Client: The target is an SRPBCC family protein from the Terrabacteria group: MAGFTLTEWIPRAPHEVFDFITTPGNAPTVMESVQSMVQTTDGPIGVGTRFRETRLMRGKQEHADLEVVDFEANALYAVKNVTEGFVTVYRYSFRPEADGTRVDLVCEVTTSGAKRLMLPLVVAAVKKEDGDHLVKLKQALQT

The starting antibody Fv, numbered sequentially along each chain, is: VH: QVQLVQSGAEVKKPGASVKVSCKAFGYTFDDYFYHWVRQAPGQGLEWVGWIDPKFGSTNYAQKFQGRVTMTRDTSISTAYMELSRLRSDDTAVYYCARNGAYRLLFDIWGQGTMVTVSS VL: DIQMTQSPSSVSASVGDRVTIACRASESIGNYLNWYQQRPGKAPQLLIYAASKLASGVPSRFSGSGSGTDFTLTINSLQPEDFATYYCQQYESVPLTFGGGTKLEIK

The predicted pose of the binder on its target:
């Protein structure tokens, strides 16, 4: 299994942290390369909700389609992308801890066949882009 | 300029070994994988294997397992392929090729190195 | 191993012609197929990836199609510089394998 994990404690209630991260307009605040994230399906966020994410990568805009694959209010949130046969899933968990929230992010990257040999390189690239994600989330919620 | 430059032609006797080099220019060497592909005179292309230079991991076609060793020196942006116990049917042009970012394709090729194995 | 069979092995055509080259995989490879062009005395060059997507700088007269086991490369309005051997290559599984090649000759 290829991927990485992040963990951060945030001095806010779980519903505050959950609502912030599940609001697509906040994505640029917590992911440096993200310029926008726009919901492309109708209705409130839940399993099956899709977003179009736009990132600036080496001076070029790159687009990704994301889908919510797990959603439990104030507890669980998971988003999937499929690009070039690589499936990347970010899974957040939110649990009360002391007077705040323990946020865990598990990033998993999977693929099939010969492409599995590329997994270490793909994971390294994803971690380079998003490895400070939860630190930025904490910073955003402290202001 | 982005390119791959290979070492010069080699003439070897059966039973010997050959080591071909492939030097990268114009980009960060260990951000990419490198394949080796050979072509016997008048014949098609045959995949030998690949190397991930960042972690040193390799994968060889079964036909070459036990005879091929792929290595790298990241300090000089160079990949190597060594083929041992050479036979006359190893006579071929040996190419290195860069794997593209996020796609399993050969986007940049070296000029090729002719290896001739003759008794 | 996944075997790739190209046909024809050679074709003669005139400038301006439409040429179609076939590639068949021994088992399904989805759209995980690349095409390469090799001019005489030169290294191969990437032409098409993911069965149908043109590599950077490749003229629009080239197109690829197919999925599963049957694929085609089409050259519309053949030009003199299209004299080359064309190879398909699957990347569904290791070992990576190439077709036997199709040599395109001008009449």
């Amino acid at each position: 299994m290829a991927g990485f994990t992040l963990t951060e404690w945030i001095p806010r209630a779980p519903h505050e942290v959950f609502d912030f991260i599940t609001t697509p307009g906040n994505a640029p605040t917590v992911m440096e390369s993200v310029q926008s994230m726009v919901q492309t399906t109708d209705g409130p966020i839940g399993v099956g909700t899709r977003f179009r994410e736009t990132r600036l990568m080496r001076g070029k805009q790159e687009h990704a389609d994301l889908e919510v694959v797990d959603f439990e209010a104030n507890a669980l949130y998971a988003v999937k992308n499929v690009t070039e046969g690589f499936v990347t899933v970010y899974r957040y968990s939110f649990r009360p801890e002391a007077d705040g929230t323990r946020v865990d992010l598990v990033c998993e990257v999977t693929t099939s066949g010969a492409k599995r040999l590329m997994l270490p390189l793909v994971v390294a690239a994803v971690k380079k882009e998003d490895g400070d994600h939860l630190v930025k989330l904490k910073q955003a919620l402290q202001t | 300029q982005v390119q791959l430059v290979q070492s010069g032609a080699e003439v070897k006797k059966p039973g010997a070994s050959v080591k071909v080099s492939c030097k990268a220019f114009g980009y960060t060497f260990d951000d990419y994988f490198y394949h080796w592909v050979r072509q016997a005179p008048g014949q098609g292309l045959e995949w030998v294997g690949w190397i991930d230079p960042k972690f040193g991991s390799t994968n060889y076609a079964q036909k070459f397992q036990g005879r091929v060793t792929m290595t790298r020196d990241t300090s000089i942006s160079t990949a190597y392929m060594e083929l041992s116990r050479l036979r006359s049917d190893d006579t071929a042009v040996y190419y290195c090729a860069r794997n593209g970012a996020y796609r399993l394709l050969f986007d940049i090729w070296g000029q090729g190195t002719m290896v001739t194995v003759s008794s | 191993d996944i075997q790739m069979t190209q046909s024809p092995s050679s074709v003669s055509a005139s400038v301006g012609d439409r040429v179609t080259i076939a590639c068949r995989a021994s088992e399904s490879i989805g759209n995980y197929l690349n095409w390469y062009q090799q001019r005489p005395g030169k290294a191969p060059q990437l032409l098409i990836y993911a069965a149908s997507k043109l590599a950077s700088g490749v003229p629009s007269r080239f197109s690829g199609s197919g999925s599963g086991t049957d694929f085609t490369l089409t050259i519309n309005s053949l030009q003199p510089e299209d004299f080359a051997t064309y190879y398909c290559q699957q990347y569904e599984s290791v070992p990576l394998t190439f077709g036997g090649g199709t040599k395109l000759e001008i009449k």

Consultant: Every structure and binding outcome here is a computed prediction, not a measurement.

Client: Heavy-chain residue H:Tyr102 rests against Val122 and Ala125 on a target helix. After H:Y102H, how well does the antibody bind?

Consultant: Probably less well than the start, our baseline. No reliable pose emerges, but the smaller, more polar histidine may cover that nonpolar patch poorly.

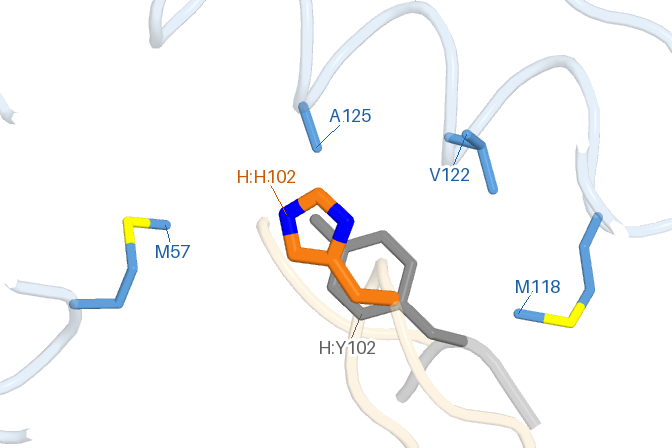
H:Y102H, with the old side chain gray, the new one orange, and target Met118, Val122 and Ala125 blue. Each close-up shows one of several predicted models, with close polar atoms joined by dashes; the text goes by what most predictions agree on, which may be fewer bonds.

Client: H:Asp31 only grazes target Leu121. Should I expect H:D31W to boost binding?

Consultant: No, expect a decline. The binding geometry is uncertain, though a bulky ring may suit this peripheral site less than a small acid does.

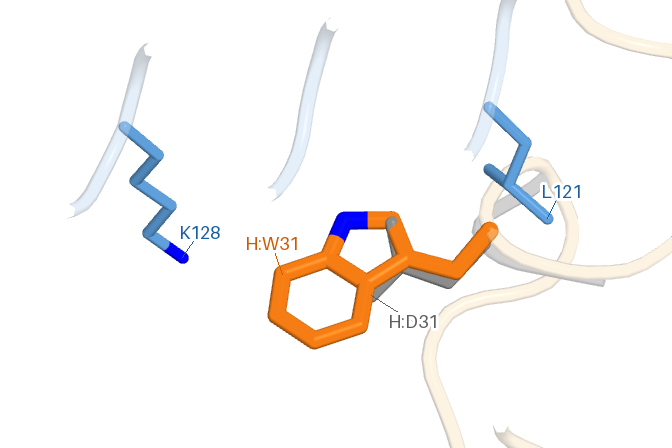
H:D31W overlaid on the baseline pose, near target Leu121 and Lys128.

Client: H:Y102R replaces the tyrosine lying on target Val122 and Ala125. Is it beneficial, detrimental or neutral?

Consultant: Detrimental, by prediction, with no dependable pose. In this baseline, a charge may be hard to accommodate beside those nonpolar residues.

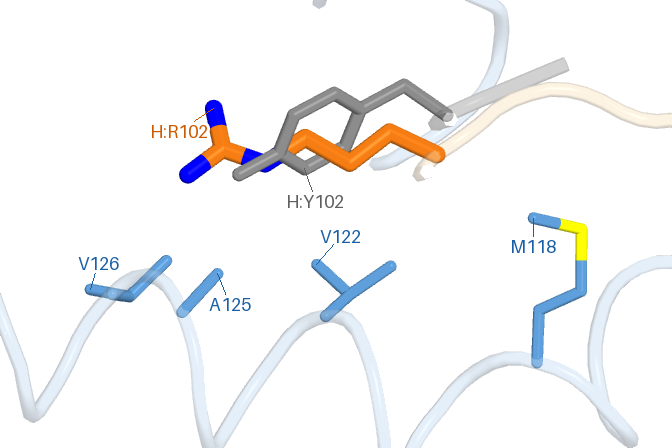
H:Y102R overlaid on the baseline pose, near target Val122, Ala125 and Val126.

Client: Does H:D31M, at the aspartate skimming target Leu121, make the association less stable?

Consultant: Yes, predicted stability falls, and the placement is unclear. Two different hydrophobic replacements both fare worse, suggesting the aspartate's charge or polarity is useful.

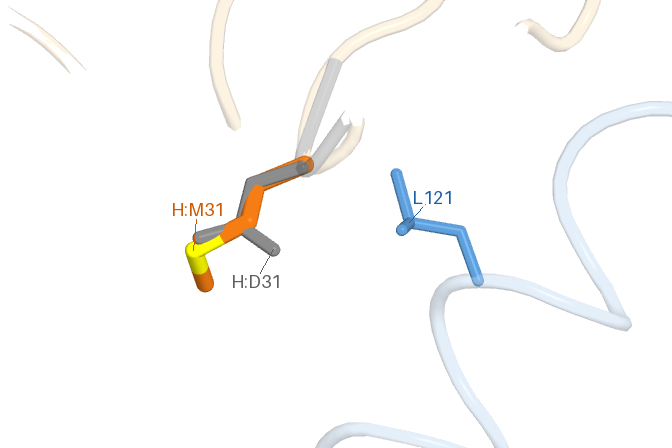
H:D31M overlaid on the baseline pose, near target Leu121.

Client: In the light chain, L:Glu92 forms a backbone-to-backbone hydrogen bond with target Ala114. How is binding after L:E92H?

Consultant: Probably weaker, with no trustworthy pose. Histidine offers the same backbone groups, so that bond alone doesn't explain the decline.

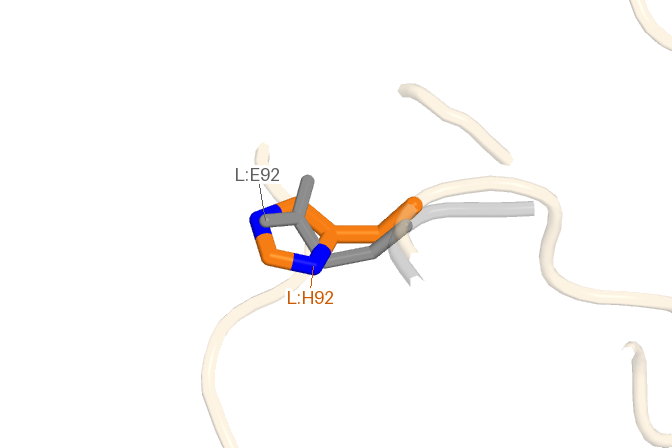
L:E92H overlaid on the baseline pose, with no target residue close enough to draw.

Client: H:Tyr32 brushes target Leu121. Should H:Y32F improve binding?

Consultant: No, a decline is likely. The complex is poorly defined, but since only a hydroxyl is removed, that group may have a polar role.

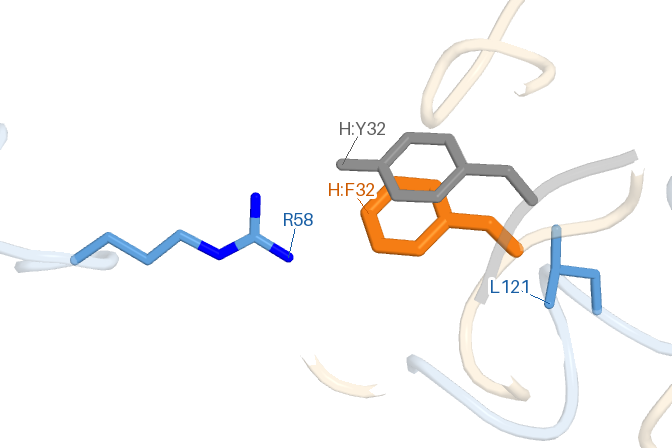
H:Y32F beside target Arg58 and Leu121.

Client: H:Ala101, in CDR-H3, has no lasting target contact. Which label fits H:A101L?

Consultant: Beneficial in the predictions, so this variant becomes the baseline. H:Leu101 packs against target Ala125, presumably because the longer nonpolar side chain reaches helix surface that alanine cannot. H:Tyr32 also gains a hydrogen bond to target Arg58.

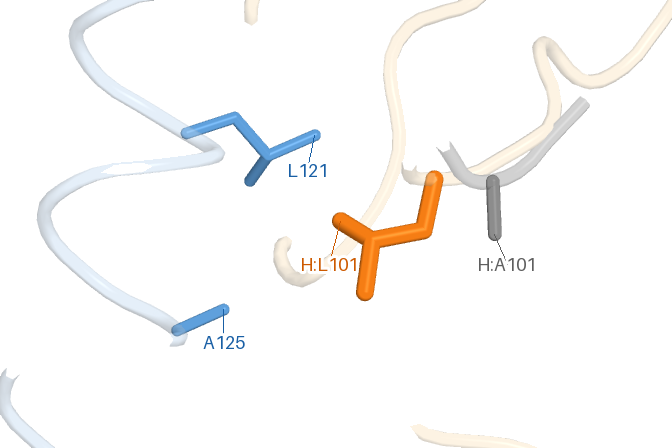
H:A101L beside target Leu121 and Ala125.

Client: Does L:E92W, where the backbone bonds to target Ala114, destabilize the association?

Consultant: Yes, it is predicted to be far less stable, with no settled pose. Both replacements here exchange an acid for a ring, so lost charge or awkward shape could be responsible.

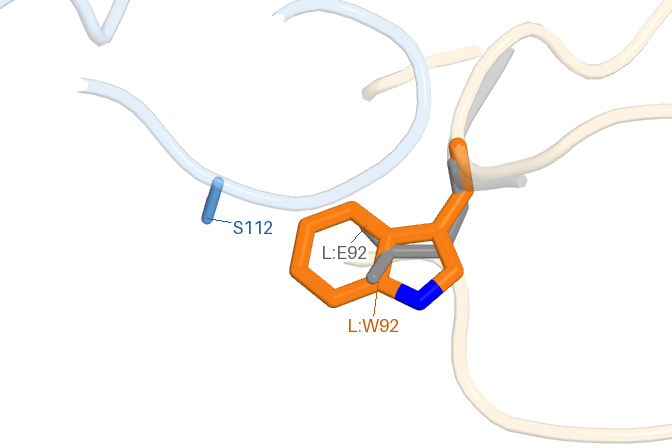
L:E92W overlaid on the baseline pose, near target Ser112.

Client: H:Asn59 lies against target Leu117. How well does the H:N59R variant bind?

Consultant: Probably less well than the baseline. Arginine still meets target Leu117, and L:Val94 now does too, so the contacts don't account for the drop. A charge beside that leucine may be unfavorable.

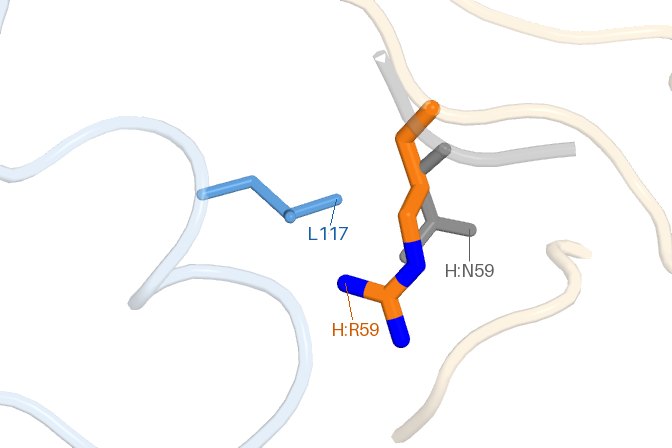
H:N59R beside target Leu117.

Client: H:Leu105 makes no consistent contact with the target. Should I expect a boost from H:L105A?

Consultant: Yes, a boost is likely, and the baseline becomes H:A101L/L105A. Alanine makes no regular contact either, but H:Phe55 now meets target Ala124, H:Leu101 reaches target Val122, and L:Tyr91 touches target Lys115. Meanwhile, H:Asp31 loses a salt bridge to target Lys128, H:Tyr32 its bond to target Arg58, and H:Phe33 its contact with target Leu117. The effect looks indirect: less bulk may let CDR-H3 settle differently.

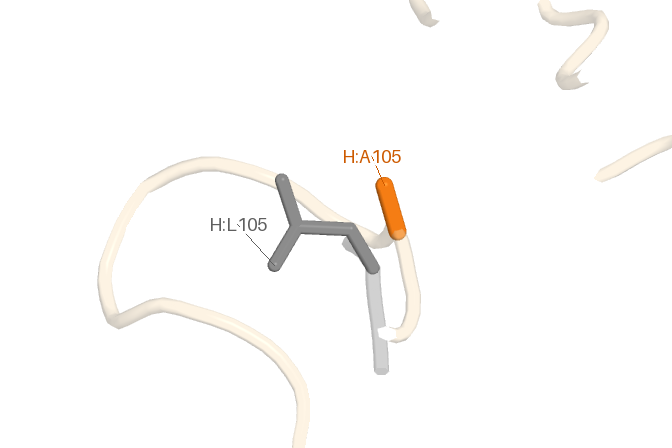
H:L105A, with no target residue close enough to draw.

Client: H:Arg103 packs against Glu84 in a target loop and forms a salt bridge with it. Is H:R103T beneficial, detrimental or neutral?

Consultant: Strongly detrimental, by prediction, and the antibody cannot be placed reliably. Threonine is short and uncharged, so losing the salt bridge is the likely cause.

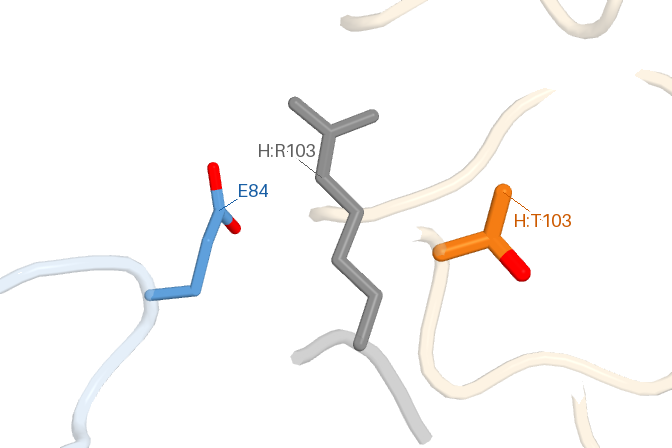
H:R103T beside target Glu84.

Client: H:Tyr102 now touches target Glu84, Phe86 and Val122. Does H:Y102R make this baseline's association less stable?

Consultant: No, computed stability is about the same, and the baseline stays. Arginine contacts target Glu84 and Phe86, while H:Leu101 lets go of target Leu121 and Val122. The neighboring glutamate may now make a positive charge tolerable, which would explain why the same mutation fares differently in the starting design.

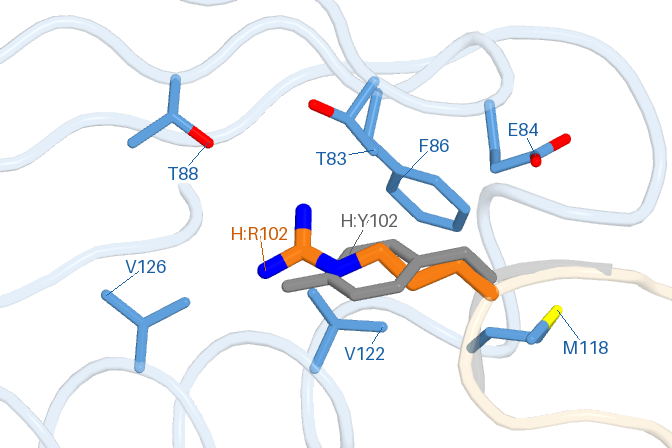
H:Y102R among target Glu84, Phe86 and Val122.

Client: And how is binding after H:Y102L, replacing that same tyrosine?

Consultant: Probably about as good as before, so tyrosine remains. Leucine touches target Thr83, Glu84, Phe86 and Val122, while H:Leu101 again loses target Leu121 and Val122. An aromatic ring seems dispensable in this baseline.

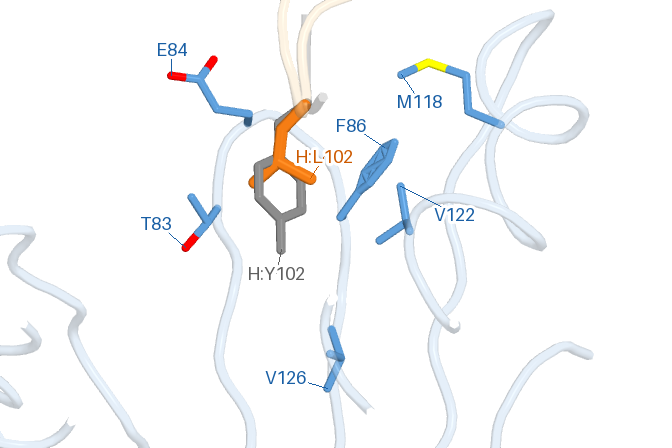
H:Y102L among target Thr83, Glu84, Phe86 and Val122.

Client: L:Leu96 only just reaches target Ala114. Should L:L96T strengthen binding?

Consultant: No, expect a steep decline, with no clear pose. So slight a contact doesn't explain it; leucine may instead support the loops where the heavy and light chains meet.

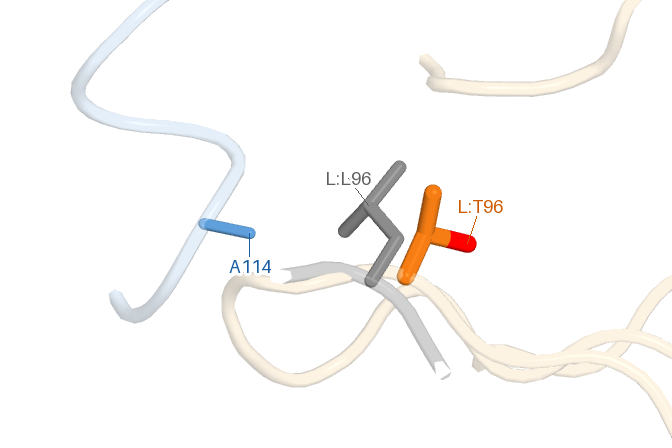
L:L96T beside target Ala114.

Client: H:Phe33 presses on target Met118 and Leu121. How would you label H:F33R?

Consultant: Highly detrimental in the predictions. The antibody adopts a different pose, with arginine forming a salt bridge to target Glu16, hydrogen-bonding to the backbone of target Ala140 and Leu141, and packing against the latter. The original hydrophobic patch probably tolerates a buried charge poorly, and new contacts elsewhere need not mean a better design.

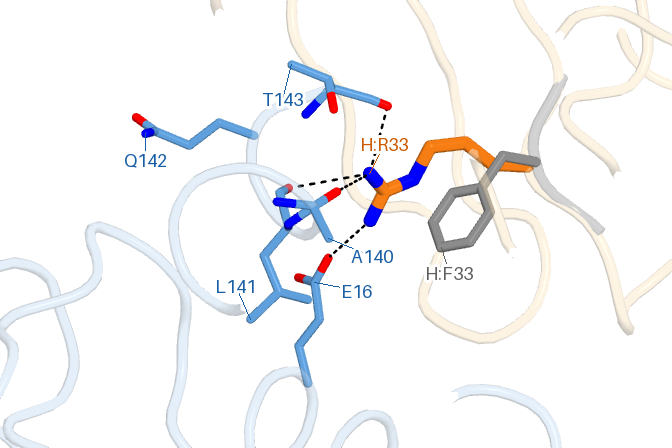
H:F33R with the baseline antibody overlaid on the variant's pose, near target Glu16, Ala140 and Leu141.

Client: H:F33G removes that same ring from target Met118 and Leu121. Is the association less stable?

Consultant: No, it is predicted to be more stable, and the mutation joins the baseline. Glycine hardly reaches target Leu121, but H:Asp52 now packs there, H:Asn59 against target Leu117, and H:Asn99 against target Met118. Packing is lost between H:Phe55 and target Ala124, H:Arg103 and target Glu84, and H:Leu104 and target Lys115. Removing the ring plausibly lets the helix nestle against the surrounding residues.

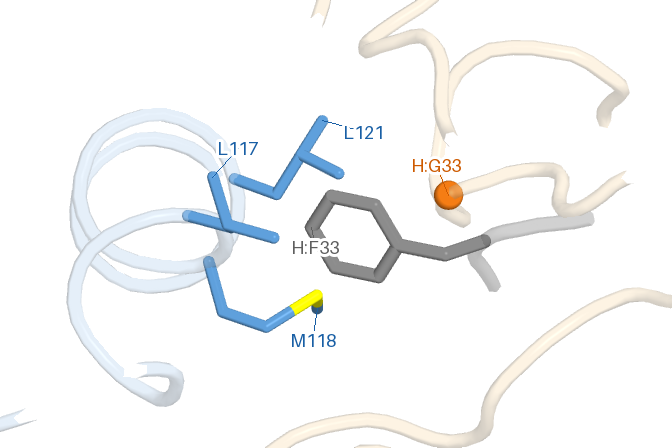
H:F33G beside target Leu117, Met118 and Leu121.

Client: H:Trp50 leans on target Leu117. After H:W50I, how well does the antibody bind?

Consultant: Probably about as well as before, so the baseline keeps tryptophan. Isoleucine retains the contact, suggesting a smaller hydrophobic side chain suffices. H:Phe55 regains target Ala124, while L:Lys53 loses a salt bridge to target Glu84.

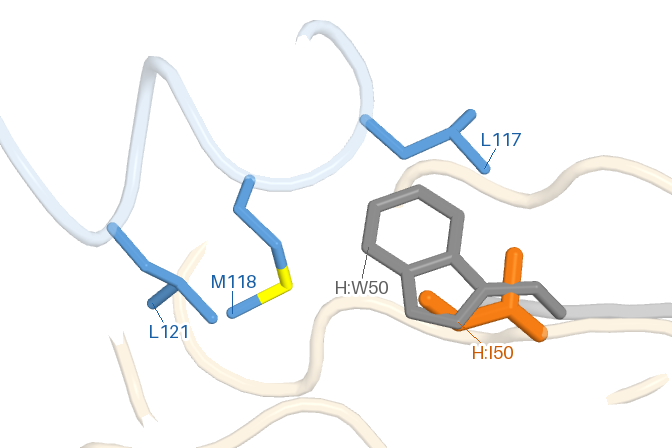
H:W50I beside target Leu117, Met118 and Leu121.

Client: Which variant ranks best overall?

Consultant: H:F33G/A101L/L105A, which is predicted to bind far better than the start and has a confidently modeled interface. Its sequence is: VH: QVQLVQSGAEVKKPGASVKVSCKAFGYTFDDYGYHWVRQAPGQGLEWVGWIDPKFGSTNYAQKFQGRVTMTRDTSISTAYMELSRLRSDDTAVYYCARNGLYRLAFDIWGQGTMVTVSS VL: DIQMTQSPSSVSASVGDRVTIACRASESIGNYLNWYQQRPGKAPQLLIYAASKLASGVPSRFSGSGSGTDFTLTINSLQPEDFATYYCQQYESVPLTFGGGTKLEIK

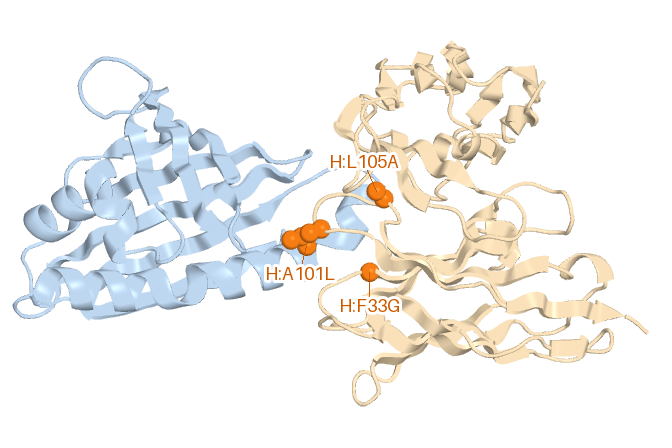
The whole final complex, with the target pale blue, the antibody pale orange and H:F33G/A101L/L105A as orange spheres.

Client: What does this target want from a binder?

Consultant: The predictions favor nonpolar coverage of the target's helical stretch from Ala114 to Ala125. H:Leu104 covers target Ala114 and Met118, tryptophan or isoleucine at H:50 meets target Leu117, H:Phe55 meets target Pro120, and H:Leu101 reaches target Val122 and Ala125. H:Tyr102 spans to target Phe86, with leucine or arginine comparable in the H:A101L/L105A background.

Around that patch, they favor complementary charges: H:Arg103 and L:Lys53 for target Glu84, and H:Asp31 for target Lys128. They also favor small residues at H:33 and H:105, which apparently make room for their neighbors, and keeping H:Tyr32, L:Glu92 and L:Leu96. They argue against arginine at H:33 or H:59, large hydrophobic residues at H:31, rings at L:92, and giving up the long, positive side chain at H:103.